The nanobody covered a patch formed by helices and a short loop on a TusA family sulfurtransferase from Thiomicrospira. This surface combined nonpolar side chains with charged and polar ones.

Target sequence: MFEVDLRGLVCPMPLIRLKKVLVEQRDVAEFKLLLSDRGALKDVPAFCHQAGLDAEVSKDEETLIIWVKRRQNTIEQDKI

Starting nanobody: QVQLQESGGGLVQAGGSLRLSCAASGRTGGLLLVGWFRQAPGKEREFVATVLWFSGSPVYADFVKGRFTLSRDNAKNMVYLQMNSLKPEDTAVYYCGAGLDLEGWDEVEAVDYWGQGTQVTVSS

This is the structural model for those sequences.
Amino acid sequence: MFEVDLRGLVCPMPLIRLKKVLVEQRDVAEFKLLLSDRGALKDVPAFCHQAGLDAEVSKDEETLIIWVKRRQNTIEQDKI
Amino acid sequence: QVQLQESGGGLVQAGGSLRLSCAASGRTGGLLLVGWFRQAPGKEREFVATVLWFSGSPVYADFVKGRFTLSRDNAKNMVYLQMNSLKPEDTAVYYCGAGLDLEGWDEVEAVDYWGQGTQVTVSS
């Protein structure tokens, strides 16, 4: 599990950082994203769907959280 | 690999409206951004607006915010720029640009594919 703090960032910066982290941390299967821009609730799951990743939205009091998980059968395949 | 075709340009009086369209074709599956830039006579091409292809969320340059609205029809691979309250200084060739990377979303140098442009002329 790898935590990514994206609070304070607005579109498109949360996705720019997420994409960079996904490339840099290829052996990490799960990411916890901390967010403050509610626009990311639409953008991150949509990006994950296209990229073959699972996204789960949650909330911890005042912090928006999205869990991003690599699919087991796509560890070496990032897309179709 | 990706072709972009703009349409909807023309001559309009100040205060008027135009709707630009950009049709994307070819291998569009890798696109992350599709948007608009413009180039006025004697000036450099500048960012106007772009949409995140996968979500439809728009990003606007400050100078056009509130007057222009960007939308996407993903099923038709179309992006539309609704331009309202047009001013003579909006006169330019408008280019559709598409990007494979989110970095540099507002930079001409980061655009991977360009259309041929459509002329917008706003008369006083």

All structures and effects on binding were computed with a model, not measured. Numbering ran sequentially along each chain, without an antibody scheme. Every edit was in the nanobody, and each mutant was built from and compared with the reference, the best design so far.

## Positions 54, 101 and 103

Changing F to Y at position 54, D to E at 101 and E to D at 103 greatly reduced predicted binding. No reliable complex emerged. In CDR2, F54 had rested against the target's L15, A46, F47 and Q50, while in CDR3, D101 formed a salt bridge with target K19 and E103 grazed I16. The added hydroxyl or altered acid lengths may have disturbed this fit.

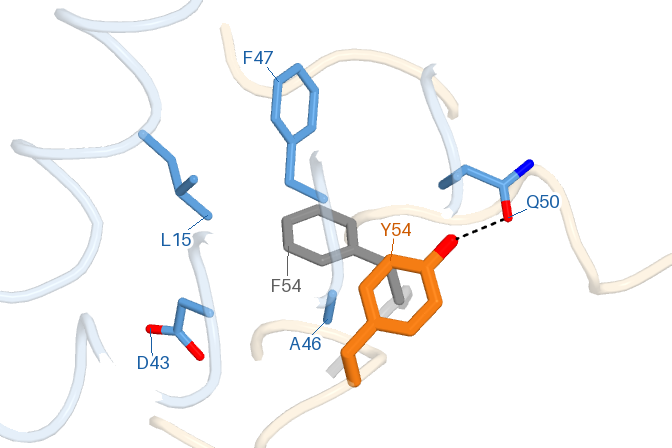
F to Y at 54 near target L15, A46 and F47, with the old side chain gray, the new orange and target residues blue. Dashes in these pictures mark polar contacts in a single prediction; the text follows the consensus of the predictions, so the two can differ.

## Positions 54 and 57

With F to I at position 54 and S to K at 57, predicted binding was much weaker, and the model could not place the nanobody. S57 had hydrogen-bonded to the target's D43. Lysine complemented that acid in charge but was perhaps too long.

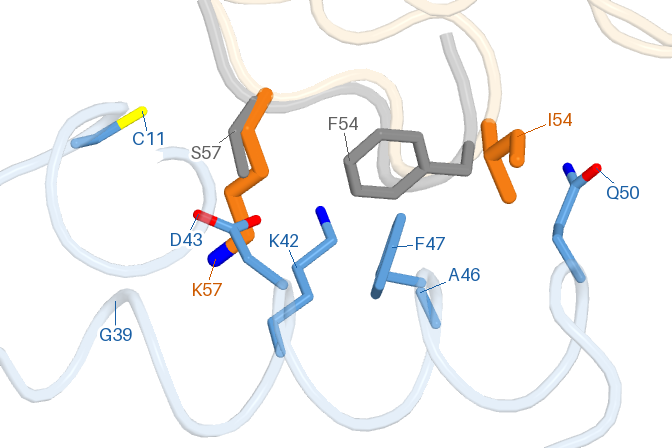
F to I at 54 and S to K at 57, overlaid on the earlier pose near target D43 and F47.

## Positions 55, 102 and 105

S to D at position 55, L to Y at 102 and W to I at 105 sharply reduced predicted binding, leaving no trustworthy pose. S55 had hydrogen-bonded to target D43 and, through a backbone bond, K42, so aspartate there risked repelling D43. The other edits reshaped nonpolar contacts: L102 with target L15 and I16, and W105 with P12.

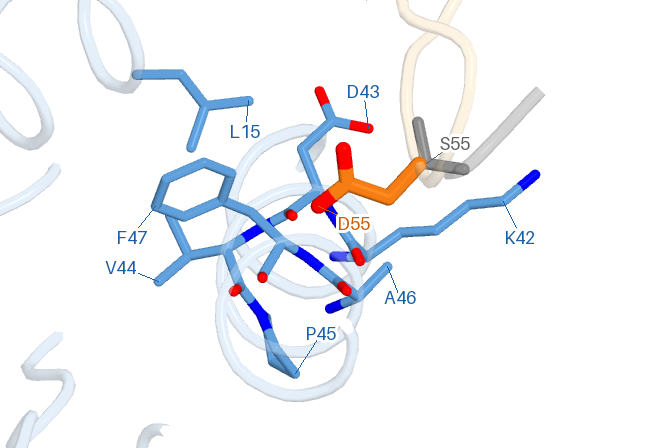
S to D at 55, overlaid on the earlier pose near target K42 and D43.

## Positions 57 and 105

After S to N at position 57 and W to F at 105, predicted binding was far weaker. The complex was too uncertain to interpret. Asparagine might have been too long to reproduce serine's bond to target D43, and phenylalanine offered target P12 a smaller ring surface.

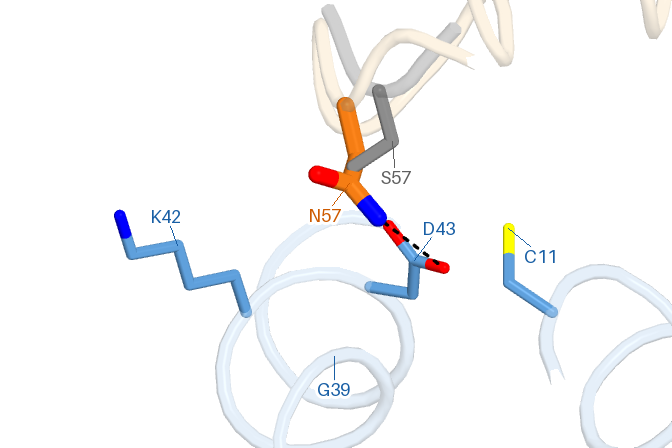
S to N at 57 near target C11 and D43.

## Positions 52 and 54

Combining L to Y at position 52 with F to I at 54 reduced predicted binding greatly, and no dependable pose remained. L52 of CDR2 had lain against the target's C11 and D43, where a rigid ring may not have fitted.

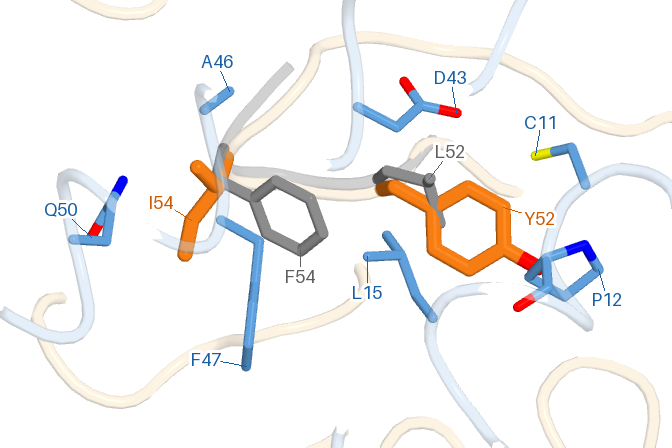
L to Y at 52 and F to I at 54, overlaid on the earlier pose near target C11, L15 and F47.

## Positions 55, 57 and 103

The mutant with S to H at position 55, S to Y at 57 and E to W at 103 had much weaker predicted binding. Its placement was unresolved. Rings replaced both small hydroxyl-bearing partners of target D43, plausibly crowding that acid, while tryptophan added bulk near target I16.

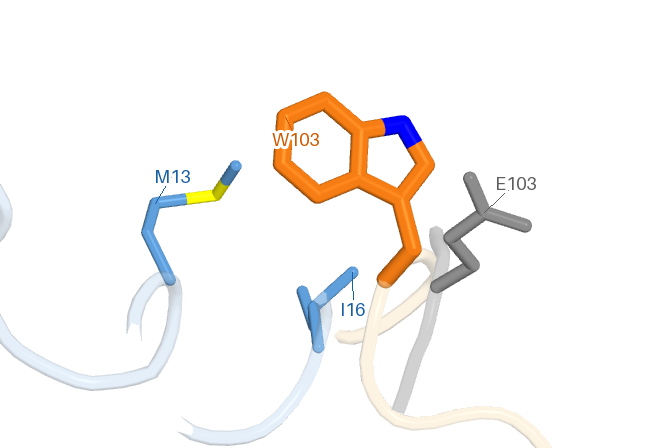
E to W at 103, overlaid on the earlier pose near target M13 and I16.

## Positions 54, 59 and 102

F to V at position 54, V to A at 59 and L to M at 102 improved predicted binding. V54 kept the target's A46, F47 and Q50 but lost L15. A59 only brushed target C11 and P12, where valine had sat against P12, and M102 only brushed I16. However, nanobody L52 gained target P12 and L15, and L33 in CDR1 gained P12. Smaller side chains may have let these leucines settle closer. This mutant became the reference.

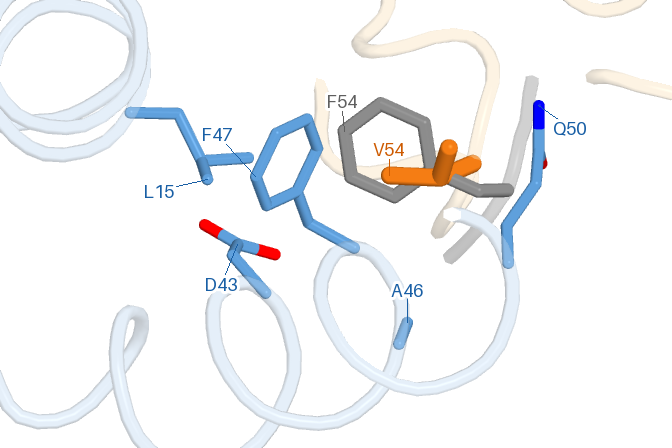
F to V at 54 near target A46, F47 and Q50.

## Positions 57 and 102

S to T at position 57 and M to L at 102 made predicted binding weaker. T57 retained the hydrogen bond to target D43 and added contact with C11, as did A59, while L102 regained target L15 and I16. Yet nanobody L33 and L52 lost target P12, and V54 lost F47. Local gains apparently came at the expense of the wider fit.

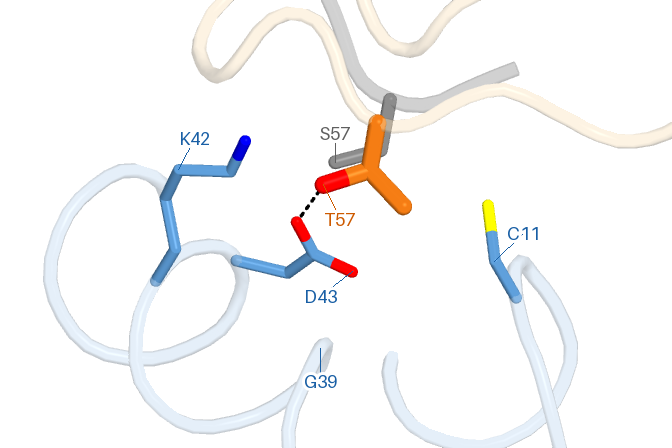
S to T at 57 near target C11 and D43.

## Positions 52 and 102

With L to K at position 52 and M to L at 102, predicted binding was greatly reduced. The model found no convincing arrangement. L52 had contacted the target's C11, P12, L15 and D43, a largely nonpolar setting where burying a charge would probably be costly.

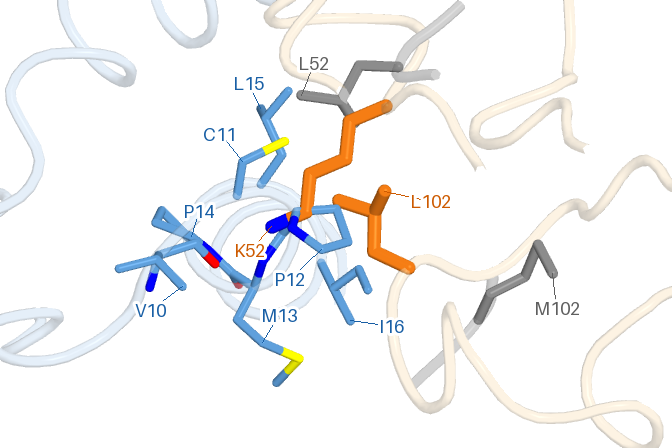
L to K at 52 and M to L at 102, overlaid on the earlier pose near target P12, L15 and I16.

## Positions 30 and 58

Editing G to D at position 30 and P to L at 58 reduced predicted binding. G30 in CDR1 and P58 in CDR2 had only grazed target K19 and C11, respectively. The nanobody now adopted a different pose, with no lasting contact from D30 and a backbone-to-backbone hydrogen bond between L58 and the target's V57. Replacing glycine and proline may have altered the loop shapes.

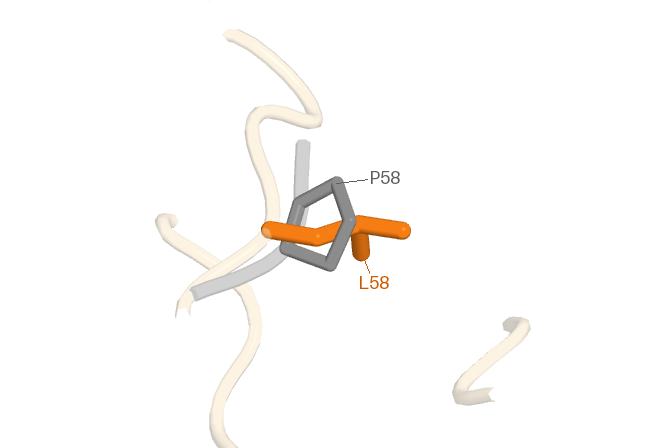
P to L at 58, with the old binder overlaid on the new pose and no target residue close enough to draw.

## Positions 33 and 52

L to I at position 33 and L to Q at 52 left predicted binding much weaker, without a credible pose. Both leucines had touched the target's P12. Shifting the branch point of one and making the other polar could have spoiled that nonpolar contact.

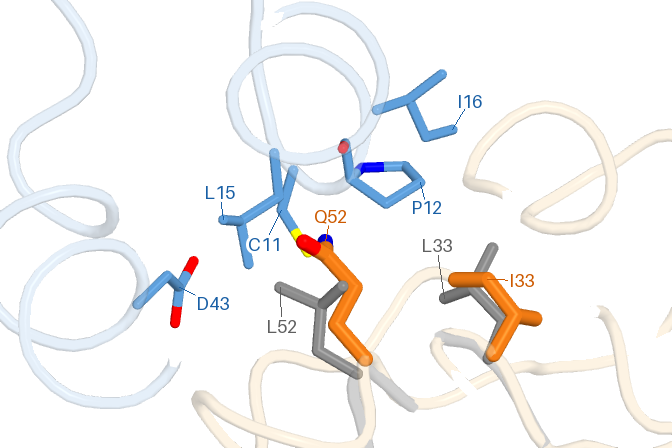
L to I at 33 and L to Q at 52, overlaid on the earlier pose near target P12 and L15.

## Positions 32 and 54

After L to D at position 32 and V to F at 54, predicted binding was stronger. Position 32 in CDR1 exchanged contact with target I16 for a salt bridge with K19, which nanobody D101 also engaged. F54 recovered target L15, and M102 settled against L15 and I16. Meanwhile, nanobody L33 and L52 lost target P12, and L100 lost a backbone hydrogen bond to K19. Charge pairing plausibly outweighed these losses, although neither edit was tested alone. Both were carried into the new reference.

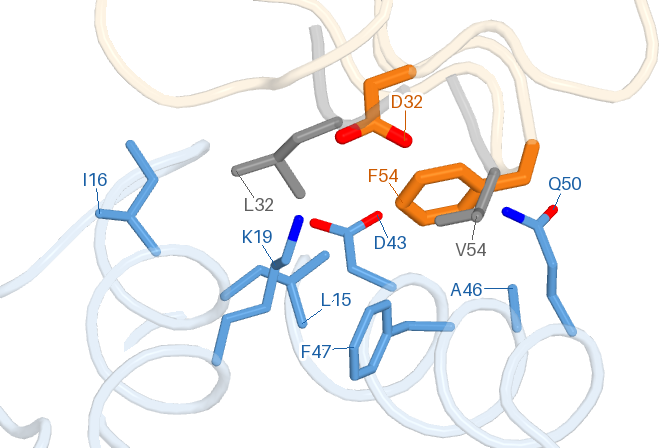
L to D at 32 and V to F at 54 near target L15, K19 and F47.

## Positions 54, 57 and 58

F to S at position 54, S to P at 57 and P to Q at 58 reduced predicted binding sharply. No pose could be trusted. The edits removed the ring lying against target F47 and a hydroxyl bonded to target D43, and moving the proline may have distorted CDR2.

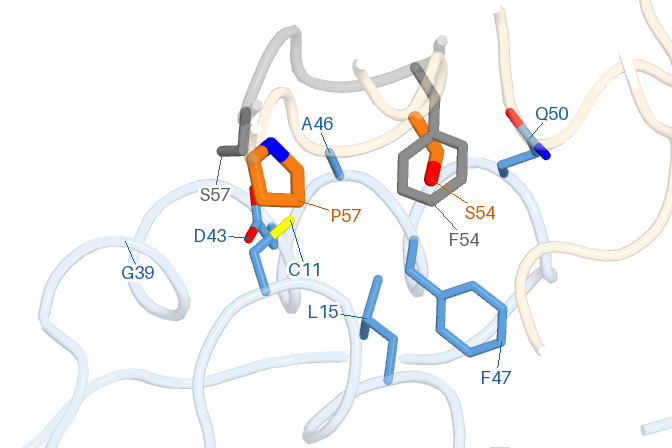
F to S at 54 and S to P at 57, overlaid on the earlier pose near target D43 and F47.

## Positions 59, 101 and 103

With A to L at position 59, D to H at 101 and E to D at 103, predicted binding was far weaker. L59 made fuller contact with target P12 than alanine had, but H101 lost the salt bridge to target K19. The shorter D103 lost glutamate's bridge to target K20 and merely brushed I16. Losing both charge pairs was a likely cause.

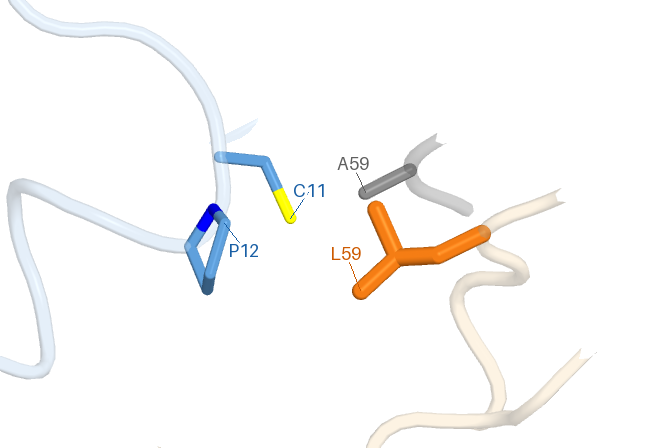
A to L at 59 near target C11 and P12.

## Positions 54, 57 and 105

Changing F to M at position 54, S to E at 57 and W to H at 105 gave much weaker predicted binding and an indeterminate complex. Glutamate would have brought negative charge beside target D43, while the other edits shrank or removed rings covering target F47 and P12.

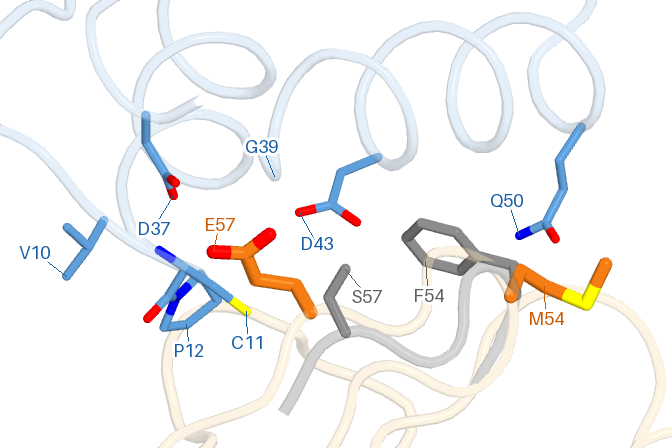
F to M at 54 and S to E at 57, overlaid on the earlier pose near target D43 and Q50.

## Positions 54 and 99

With F to V at position 54 and G to Q at 99, predicted binding was improved. V54 again gave up target L15 while keeping A46, F47 and Q50, and nanobody L52 regained target P12. This echoed the earlier valine mutant, suggesting that a compact residue let CDR2 sit closer. Position 99 in CDR3 had no persistent target contact before or after, so contacts did not explain its role. This mutant became the reference.

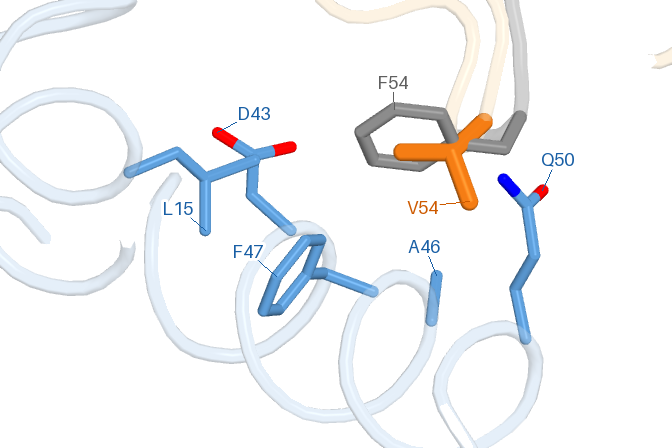
F to V at 54 near target L15, A46 and F47.

## Positions 57 and 59

S to K at position 57 and A to G at 59 greatly reduced predicted binding. Again, a mutant with lysine in place of this D43-binding serine could not be positioned reliably. Glycine also removed the methyl group that had rested on target C11.

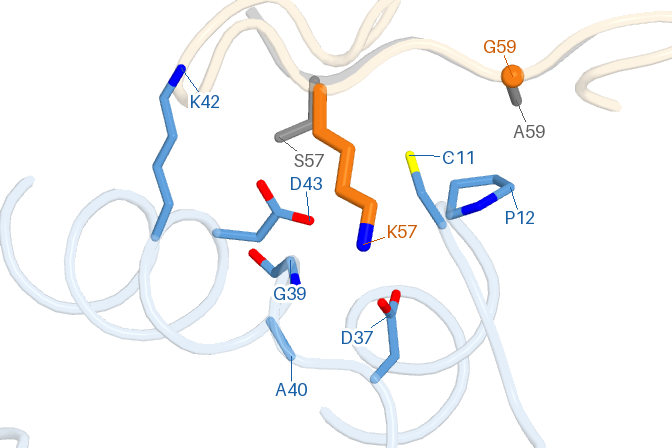
S to K at 57 and A to G at 59, overlaid on the earlier pose near target C11 and D43.

## Positions 55 and 57

The mutant with S to A at position 55 and S to Q at 57 showed far weaker predicted binding, with no settled pose. Alanine could not supply a side-chain hydrogen bond to target D43, and glutamine's polar group probably extended too far.

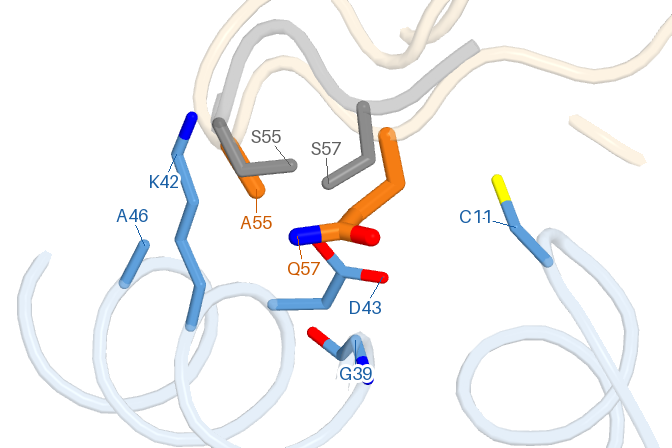
S to A at 55 and S to Q at 57, overlaid on the earlier pose near target K42 and D43.

## Positions 52 and 55

After L to M at position 52 and S to I at 55, predicted binding was much reduced and the pose was uncertain. Methionine stayed nonpolar but may have fitted target P12 and L15 less well, while isoleucine replaced a hydroxyl bonded to target D43 with hydrocarbon.

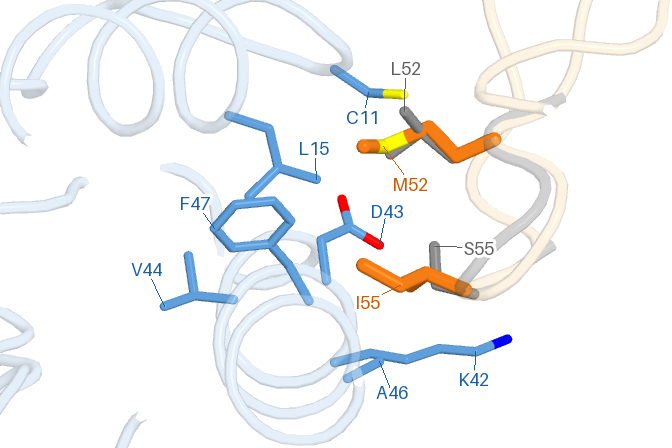
L to M at 52 and S to I at 55, overlaid on the earlier pose near target L15 and D43.

## What the predictions favored

The best design was the last reference, with L to D at position 32, F to V at 54, V to A at 59, G to Q at 99 and L to M at 102. Its predicted binding was much stronger than the start's, although the modelled interface was only moderately confident.

Final nanobody: QVQLQESGGGLVQAGGSLRLSCAASGRTGGLDLVGWFRQAPGKEREFVATVLWVSGSPAYADFVKGRFTLSRDNAKNMVYLQMNSLKPEDTAVYYCGAQLDMEGWDEVEAVDYWGQGTQVTVSS

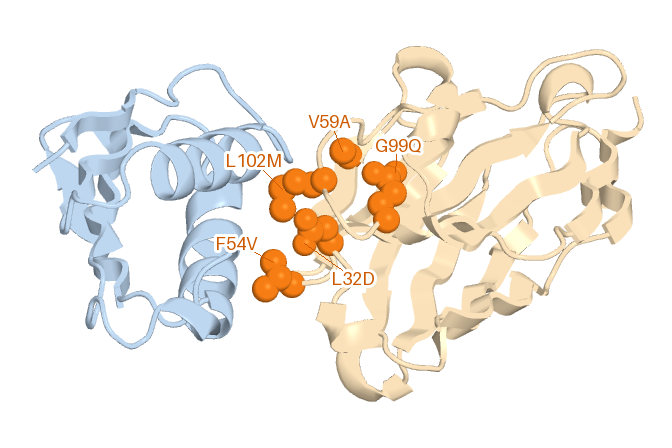
The final complex, with the target pale blue, the nanobody pale orange and side chains differing from the start as orange spheres.

Because edits always came in groups, individual preferences remained inferences. The predictions favored small hydroxyl side chains, S55 and S57, facing the target's D43, and acids facing its lysines: D32 and D101 for K19, and E103 for K20. They favored closely fitted nonpolar residues elsewhere, with L52 against target C11, P12 and L15, W105 on P12, A59 on C11, and M102 on L15 and I16. Valine or phenylalanine at 54 suited the target's A46, F47 and Q50.

The changes to avoid were replacing L52, W105 or either serine, and removing the salt bridges. Every mutant that did so had weaker predicted binding, and bulk or charge at the serine positions beside target D43 was consistently disfavored.